# Mutations in an antibody Fv designed against an octopus MIB2-like protein

The target was E3 ubiquitin-protein ligase MIB2-like isoform X3 from Octopus vulgaris.

Target sequence (possibly a single domain): MFISVRPKVEDKASQTEAQPLDILTLEVKHLHRVSKKLAGKWQQLGRELEITQDDLEIIKIDHSYSVMEQGFQMLLKWFRGCDPAKRTPQTLKEALDETECYTAAECLLSDFS

Starting Fv: VH: QVQLVQSGAEVKKPGSSVKVSCKASGGTFDNRRVSWVRQAPGQGLEWMGWIRPSKGTTNYAQKFQGRVIITADESSNTAYMELNSLKSEDTAVYYCAKLGRLKSKGNPKSTTRALDIWGQGTMVTVSS VL: DIVLTQTPLSLPVSLGDQASISCRSSQSRLDRLYKDDLHWYLQKPGQSPKLLIYKVSNRASGVPDRFSGSGSGTDFTLKISRVEAEDLGVYFCSQVGHKLRITFGAGTKLELK

The two are predicted to dock like this:
Amino acid sequence: MFISVRPKVEDKASQTEAQPLDILTLEVKHLHRVSKKLAGKWQQLGRELEITQDDLEIIKIDHSYSVMEQGFQMLLKWFRGCDPAKRTPQTLKEALDETECYTAAECLLSDFS
Amino acid sequence: QVQLVQSGAEVKKPGSSVKVSCKASGGTFDNRRVSWVRQAPGQGLEWMGWIRPSKGTTNYAQKFQGRVIITADESSNTAYMELNSLKSEDTAVYYCAKLGRLKSKGNPKSTTRALDIWGQGTMVTVSS
Amino acid sequence: DIVLTQTPLSLPVSLGDQASISCRSSQSRLDRLYKDDLHWYLQKPGQSPKLLIYKVSNRASGVPDRFSGSGSGTDFTLKISRVEAEDLGVYFCSQVGHKLRITFGAGTKLELK
């Protein structure tokens, strides 16, 4: 398996490279699209992503006008606070499957297909 | 360490149903999914489905959809697999196994799912 | 669902040999977000299967270091550096995929010549 790398100027005489594998980058736009499919499951998902119960309650109160916005803000909090190595579509997809957020999981898979 | 203890062997006629139990002993299912996997004599492993006992939600393999019913009784720490409309090709050992949450070395927040604890198996023989 | 192809299906060995078993995973649009969630089980004669290796290369508790797993993408390998009598049995690879659905390979029987 190969990992994709950026082109670099190393040594022109010896530059022959095999390009590496799919490196999939999670972006805020993916979180927004997922949040549209979470509905009331956003709190269960937040707990799976290790957002504290206190923070979930704050998000619920601060965005009481929109369940979709509550879900998005939870995902954004996870995204900003998680280990960069875990900030991946794979981590989010696993959490979505674990919490049975299948419609959202399919949306995420479609974004990376 | 939790152990999964299954009900005893059964002999069934074609067209009937069987219900196999799987009890967590020395602990609970720990809010993990319980899978059912079967193995016909001399054959490989075939995933049938799982249940999440705390929620009662299930996921069935397509081959068994419509014939298998997986249930759980959280108060007794027991999961059940019922297979209906039995045929001779359903003769197999039926295993329950816990779909654990396992952590990778060096990164305790990186997890995966694997069948980490298996029951002893239940032989179901379907013959006329 | 994921299809796993194991080779060889039968692997005759002498005690002390190195053994190598391959598992190839199918790949579809829905499979791209699965982490390397590939696992190995050993079923000794007359016993239930037991988890041997999880997430490609992590040995389960009590598994000797003569067992190693490697691979990435679609191609995975289980190696036994020096086969012992207790290692005889059937080895299954398995992958946990979308919606936490589970697939097994057909198995590789490790047996004495």

All structures and outcomes described here were computed, and none was measured experimentally.

## H:R33A/S110V

Predicted affinity decreased sharply with H:R33A/S110V. (H: and L: mark the Fv's heavy and light chains, each numbered sequentially; unprefixed residues are the target's.) In CDR-H1, H:Arg33 had formed salt bridges with Glu98 and Glu100, whereas H:Ser110 in CDR-H3 had no persistent contact. The variant could not be placed reliably, plausibly because alanine cannot pair with these carboxylates.

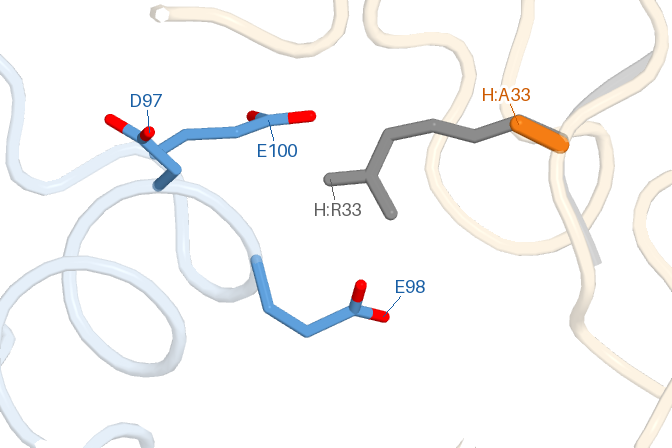
H:R33A overlaid on the earlier pose near Asp97, Glu98 and Glu100, with the old side chain gray, the new one orange and target residues blue. Here and below, any dashes link polar atoms that lie close in one sampled model; some don't hold up in repeat predictions, and the text doesn't count them.

## L:R32Y/Y34W

L:R32Y/Y34W, both in CDR-L1, left predicted affinity essentially unchanged. L:Tyr32 traded the arginine's salt bridge with Asp22 and hydrogen bond to the Phe112 backbone for contact with Pro20. L:Trp34 still lay against Lys93 but lacked the tyrosine's hydrogen bond. New packing in the shifted pose may have offset these losses. The starting design remained the current lead.

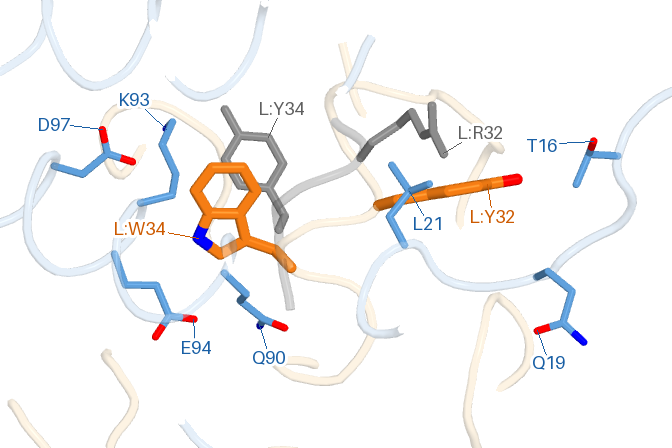
L:R32Y/Y34W with target residues including Gln19, Leu21, Lys93 and Asp97.

## H:K55R/G106V

H:K55R/G106V was expected to enhance affinity greatly, and became the current lead. In CDR-H2, H:Lys55 had only grazed Gln44. The arginine hydrogen-bonded to Gln44 and the Thr99 backbone and formed a salt bridge with Glu100, as suits a guanidinium group that donates hydrogen bonds in several directions. Nearby, H:Arg33 gave up its Glu98 salt bridge and reached Tyr102. Neither glycine nor valine at H:106 in CDR-H3 engaged the target, making arginine the likelier, though unproven, cause.

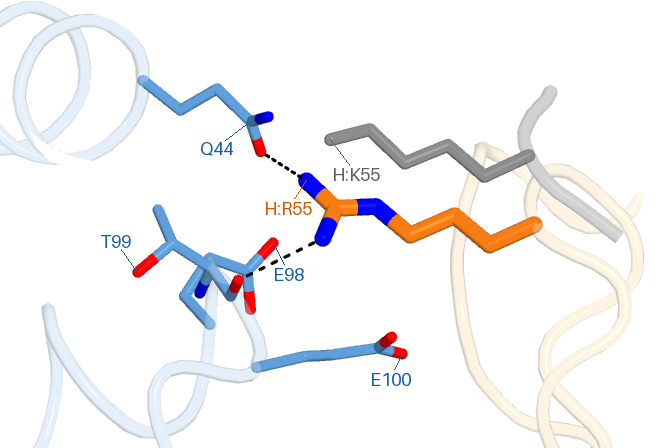
H:K55R with Gln44, Glu98, Thr99 and Glu100.

## H:T57S with L:R29Y

H:T57S with L:R29Y came out far behind in the prediction. In CDR-H2, serine kept the threonine's hydrogen bond to Glu100 but not its packing. In CDR-L1, L:Arg29 had rested against the terminal Ser113, while tyrosine met Leu109 instead. The Fv moved, and H:Arg52 lost its salt bridge with Glu98.

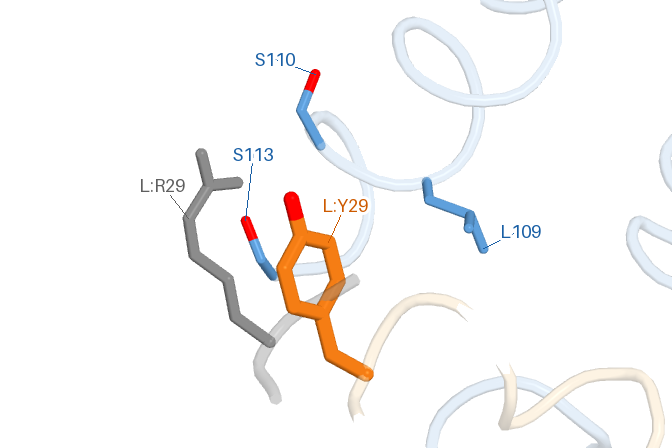
L:R29Y with Leu109, Ser110 and Ser113.

## H:R101H with L:L33I

The predicted effect of H:R101H with L:L33I was strongly negative, and no dependable complex emerged. H:Arg101 in CDR-H3 had bridged Glu48 and Glu98, a task ill suited to a shorter, mostly neutral histidine. L:Leu33 in CDR-L1 had nestled among the helical residues Pro89, Gln90, Lys93, Leu108, Leu109 and Phe112, where β-branched isoleucine may fit poorly.

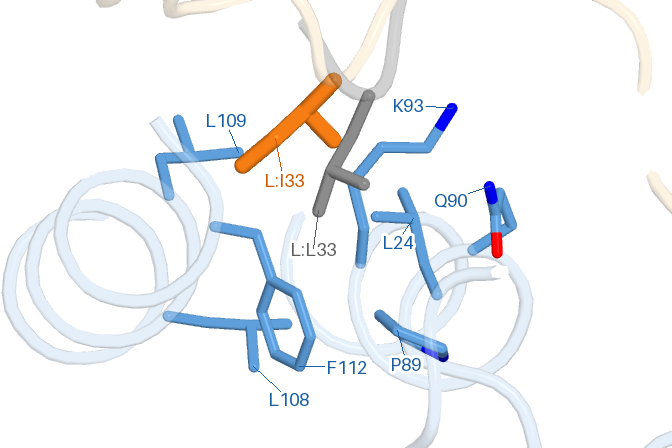
L:L33I overlaid on the earlier pose near Pro89, Lys93, Leu108, Leu109 and Phe112.

## H:K109Y with L:K35I

With H:K109Y and L:K35I, predicted affinity increased. In CDR-H3, H:Lys109 had sat near the like charge of Lys86. Tyrosine removed that presumed repulsion, lay against Asp83, Ala85 and Lys86, and hydrogen-bonded to Asp83. In CDR-L1, isoleucine replaced an unengaged lysine and made hydrophobic contact with Leu21. Both mutations were carried into the current lead.

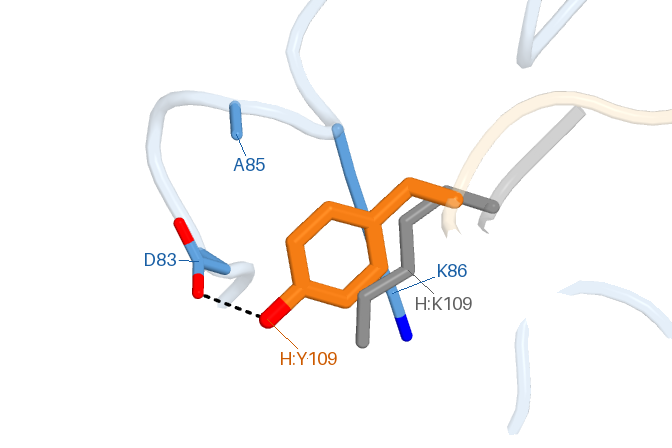
H:K109Y with Asp83, Ala85 and Lys86.

## L:L30P/L100F

L:L30P/L100F was expected to reduce affinity severely, and its binding mode was unresolved. L:Leu30 in CDR-L1 had covered Leu109 and Ser110, and L:Leu100 in CDR-L3 had touched Asp97. Proline may have distorted the first loop, or phenylalanine crowded the second.

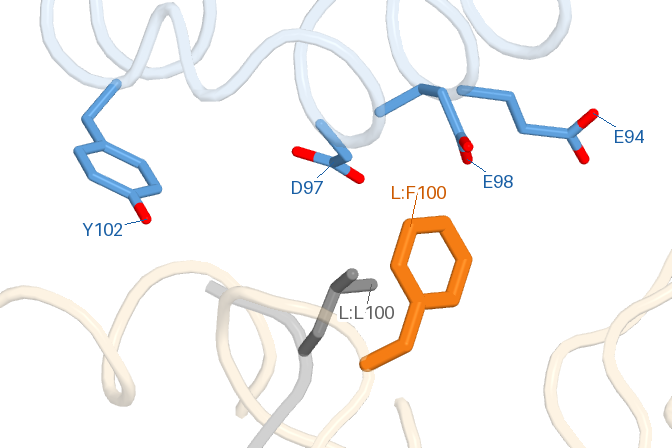
L:L100F with Glu94, Asp97, Glu98 and Tyr102.

## H:T57K/R101F

H:T57K/R101F fell well behind the current lead in the prediction, with no reliable placement. Lysine removed the small hydroxyl side chain that had bonded to Glu100, and phenylalanine offered no charge to Glu48 and Glu98. Either change could have been responsible.

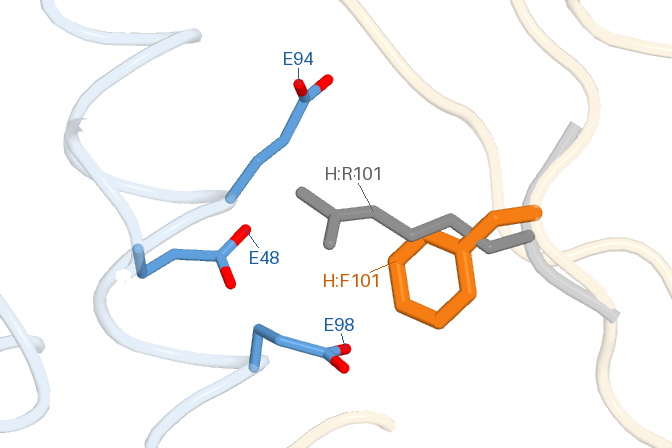
H:R101F overlaid on the earlier pose near Glu48, Glu94 and Glu98.

## H:R101D/Y109W

For H:R101D/Y109W, predicted affinity dropped steeply. Aspartate brought negative charge to a position that had paired with Glu48 and Glu98, and it held no lasting contact. Tryptophan still covered Ala85 and Lys86 but lost Asp83, the tyrosine's hydrogen-bond partner. The pose changed as well.

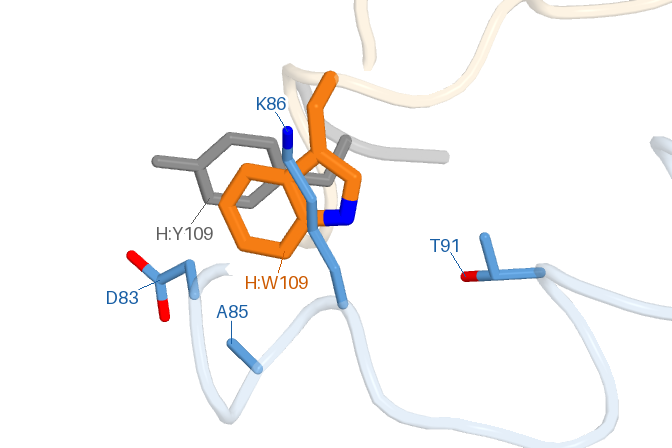
H:Y109W with Asp83, Ala85, Lys86 and Thr91.

## H:R55K with L:Y34D

H:R55K with L:Y34D had a large negative predicted effect. Back to lysine, H:55 merely brushed Gln44 and Glu100, consistent with arginine having driven the earlier gain. L:Tyr34 had lain across Lys93, Asp97 and Leu109 and hydrogen-bonded to Asp97. Aspartate paired with Lys93 but gave up that packing and set a like charge beside Asp97, in an altered pose.

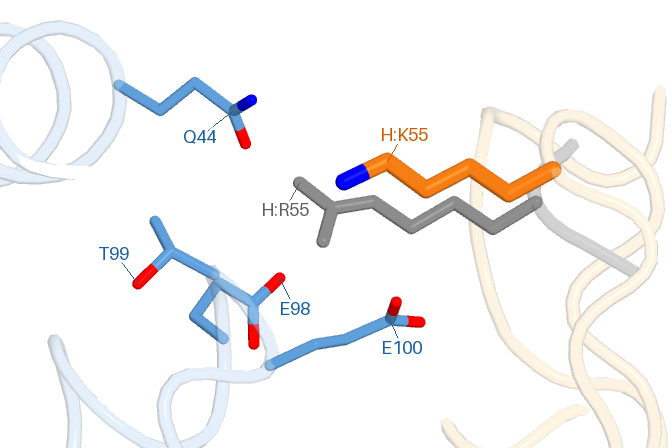
H:R55K with Gln44, Glu98, Thr99 and Glu100.

## H:T57S with L:I35L

H:T57S with L:I35L came out level in the prediction, so the current lead was retained. Serine again kept the Glu100 hydrogen bond, and leucine lost the contact with Leu21. This tolerance suggested that L:R29Y, rather than H:T57S, lay behind the earlier decline, and that the Leu21 contact contributed little.

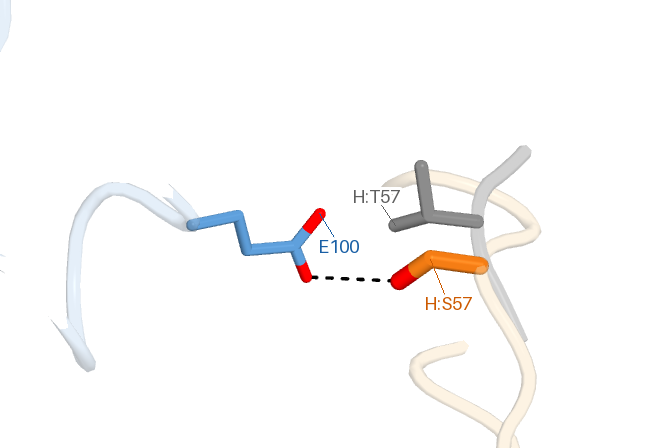
H:T57S with Glu100.

## H:R113T with L:Y34L

Predicted affinity was much lower for H:R113T with L:Y34L. H:Arg113 in CDR-H3 had bonded to the Glu94 backbone and paired with Glu98, whereas the short, neutral threonine engaged neither. Leucine at L:34, lacking both ring and hydroxyl, only skimmed Lys93. The Fv was repositioned, and H:Arg52 lost its salt bridge with Glu100.

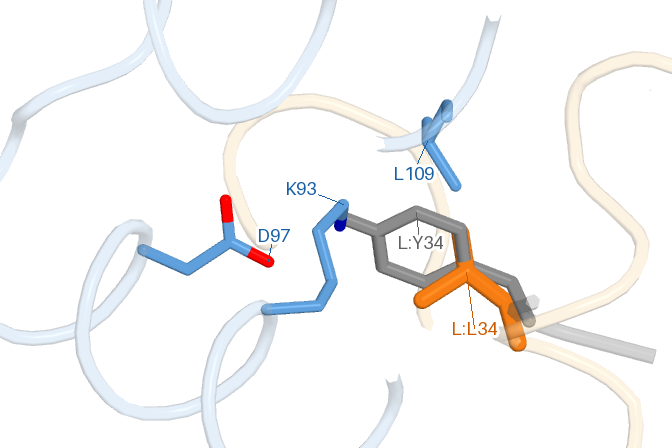
L:Y34L with Lys93, Asp97 and Leu109.

## H:Y109G with L:L100P

H:Y109G with L:L100P was expected to reduce affinity substantially, and yielded no trustworthy pose. Glycine removed the side chain that had spanned Asp83, Ala85 and Lys86, while proline replaced the leucine against Asp97. Both could also have altered the conformations of their CDR3 loops.

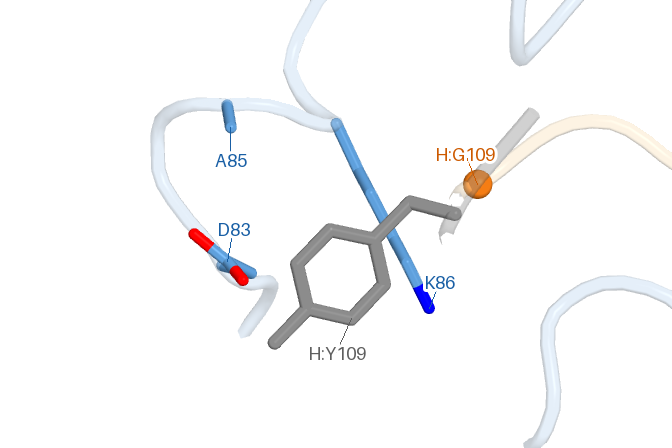
H:Y109G with Asp83, Ala85 and Lys86.

## L:R29T/L33I

The predicted effect of L:R29T/L33I was markedly negative. Threonine at L:29 made only glancing contacts, as arginine had in the current lead. L:Ile33 touched Gln90, Lys93 and Leu109 but lost Pro89, Leu108, Phe112 and the leucine's backbone hydrogen bond to Lys93. As the pose moved, H:Arg55 lost its bond to Thr99. These changes suggested that this site was sensitive to side-chain shape as well as hydrophobicity.

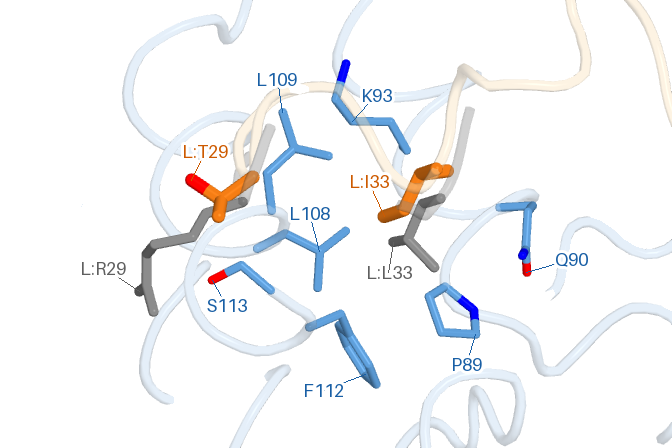
L:R29T/L33I with Pro89, Lys93, Leu108, Leu109, Phe112 and Ser113.

## H:R101K with L:L33P

H:R101K with L:L33P came out far behind in the prediction. Despite its positive charge, lysine did not maintain the arginine's salt bridges to Glu48 and Glu98. In a displaced pose, proline touched Leu21, Lys93 and Leu109 and made a backbone hydrogen bond with Gln90, but no longer reached Pro89, Leu108 or Phe112.

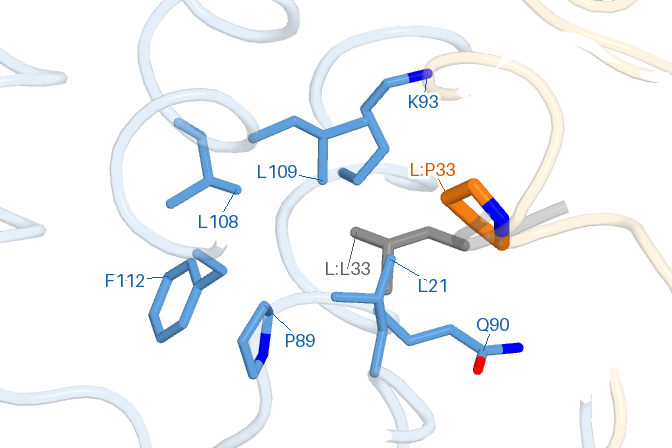
L:L33P with Leu21, Gln90, Lys93, Leu108, Leu109 and Phe112.

## H:N31F/T57N

Predicted affinity decreased greatly with H:N31F/T57N. In CDR-H1, phenylalanine lost the asparagine's marginal contact with Glu98. H:Asn57 kept a hydrogen bond to Glu100 without the threonine's packing, much as the tolerated serine had, so these contacts hardly explained the decline. The cause may have been indirect, since H:Arg33 lost its bonds to Asp97 and Tyr102, and H:Arg55 its bond to Thr99.

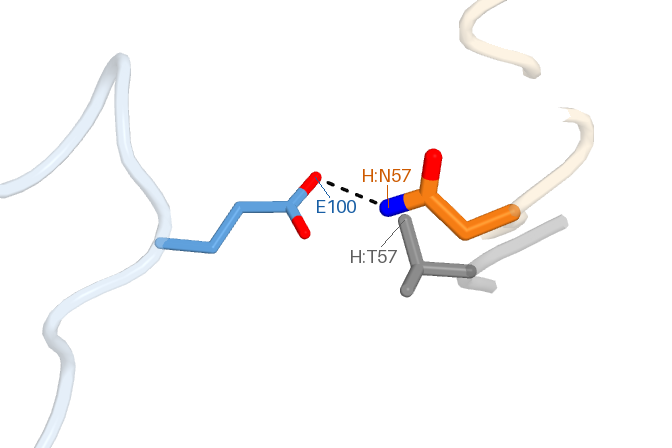
H:T57N with Glu100.

## Final design

The best design carried H:K55R/G106V/K109Y and L:K35I. It was expected to bind far more strongly than the starting Fv, and its interface was modelled with confidence.

Final Fv: VH: QVQLVQSGAEVKKPGSSVKVSCKASGGTFDNRRVSWVRQAPGQGLEWMGWIRPSRGTTNYAQKFQGRVIITADESSNTAYMELNSLKSEDTAVYYCAKLGRLKSKVNPYSTTRALDIWGQGTMVTVSS VL: DIVLTQTPLSLPVSLGDQASISCRSSQSRLDRLYIDDLHWYLQKPGQSPKLLIYKVSNRASGVPDRFSGSGSGTDFTLKISRVEAEDLGVYFCSQVGHKLRITFGAGTKLELK

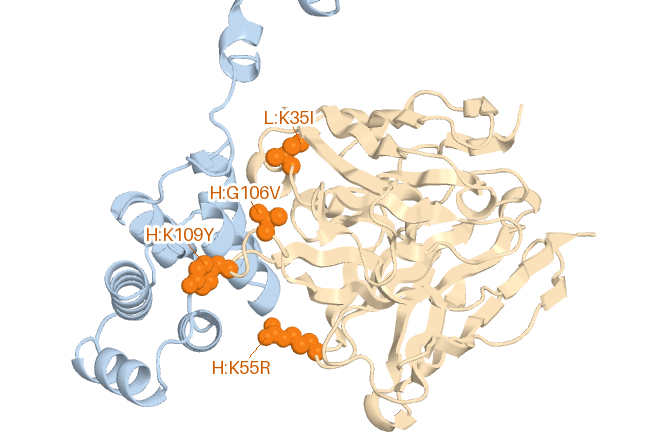
The final complex, with the target pale blue, the binder pale orange and side chains that differ from the start as orange spheres.

## What the predictions favored

Because mutations were tested in pairs, preferences at single positions were inferences. The predictions favored arginines around the acidic patch of Glu48, Glu98 and Glu100, at H:33, H:55, H:101 and H:113, supported by the unmutated H:Arg32 and H:Arg52. Lysine did not reproduce arginine's contacts at H:55 or H:101. A small hydroxyl side chain, threonine or serine, suited H:57 beside Glu100, and tyrosine suited H:109 between Asp83 and Lys86.

On the light chain, the predictions favored leucine at L:33 against Pro89, Leu108, Leu109 and Phe112, flanked by L:Leu30 and an aromatic residue at L:34 over Lys93. They also favored keeping L:Arg29 and L:Leu100, while L:32 and L:35 appeared more permissive. The changes to avoid were replacing the arginines at the acidic patch, placing like charges near Lys86 or Asp97, β-branching at L:33, and proline at the light chain's contacting leucines.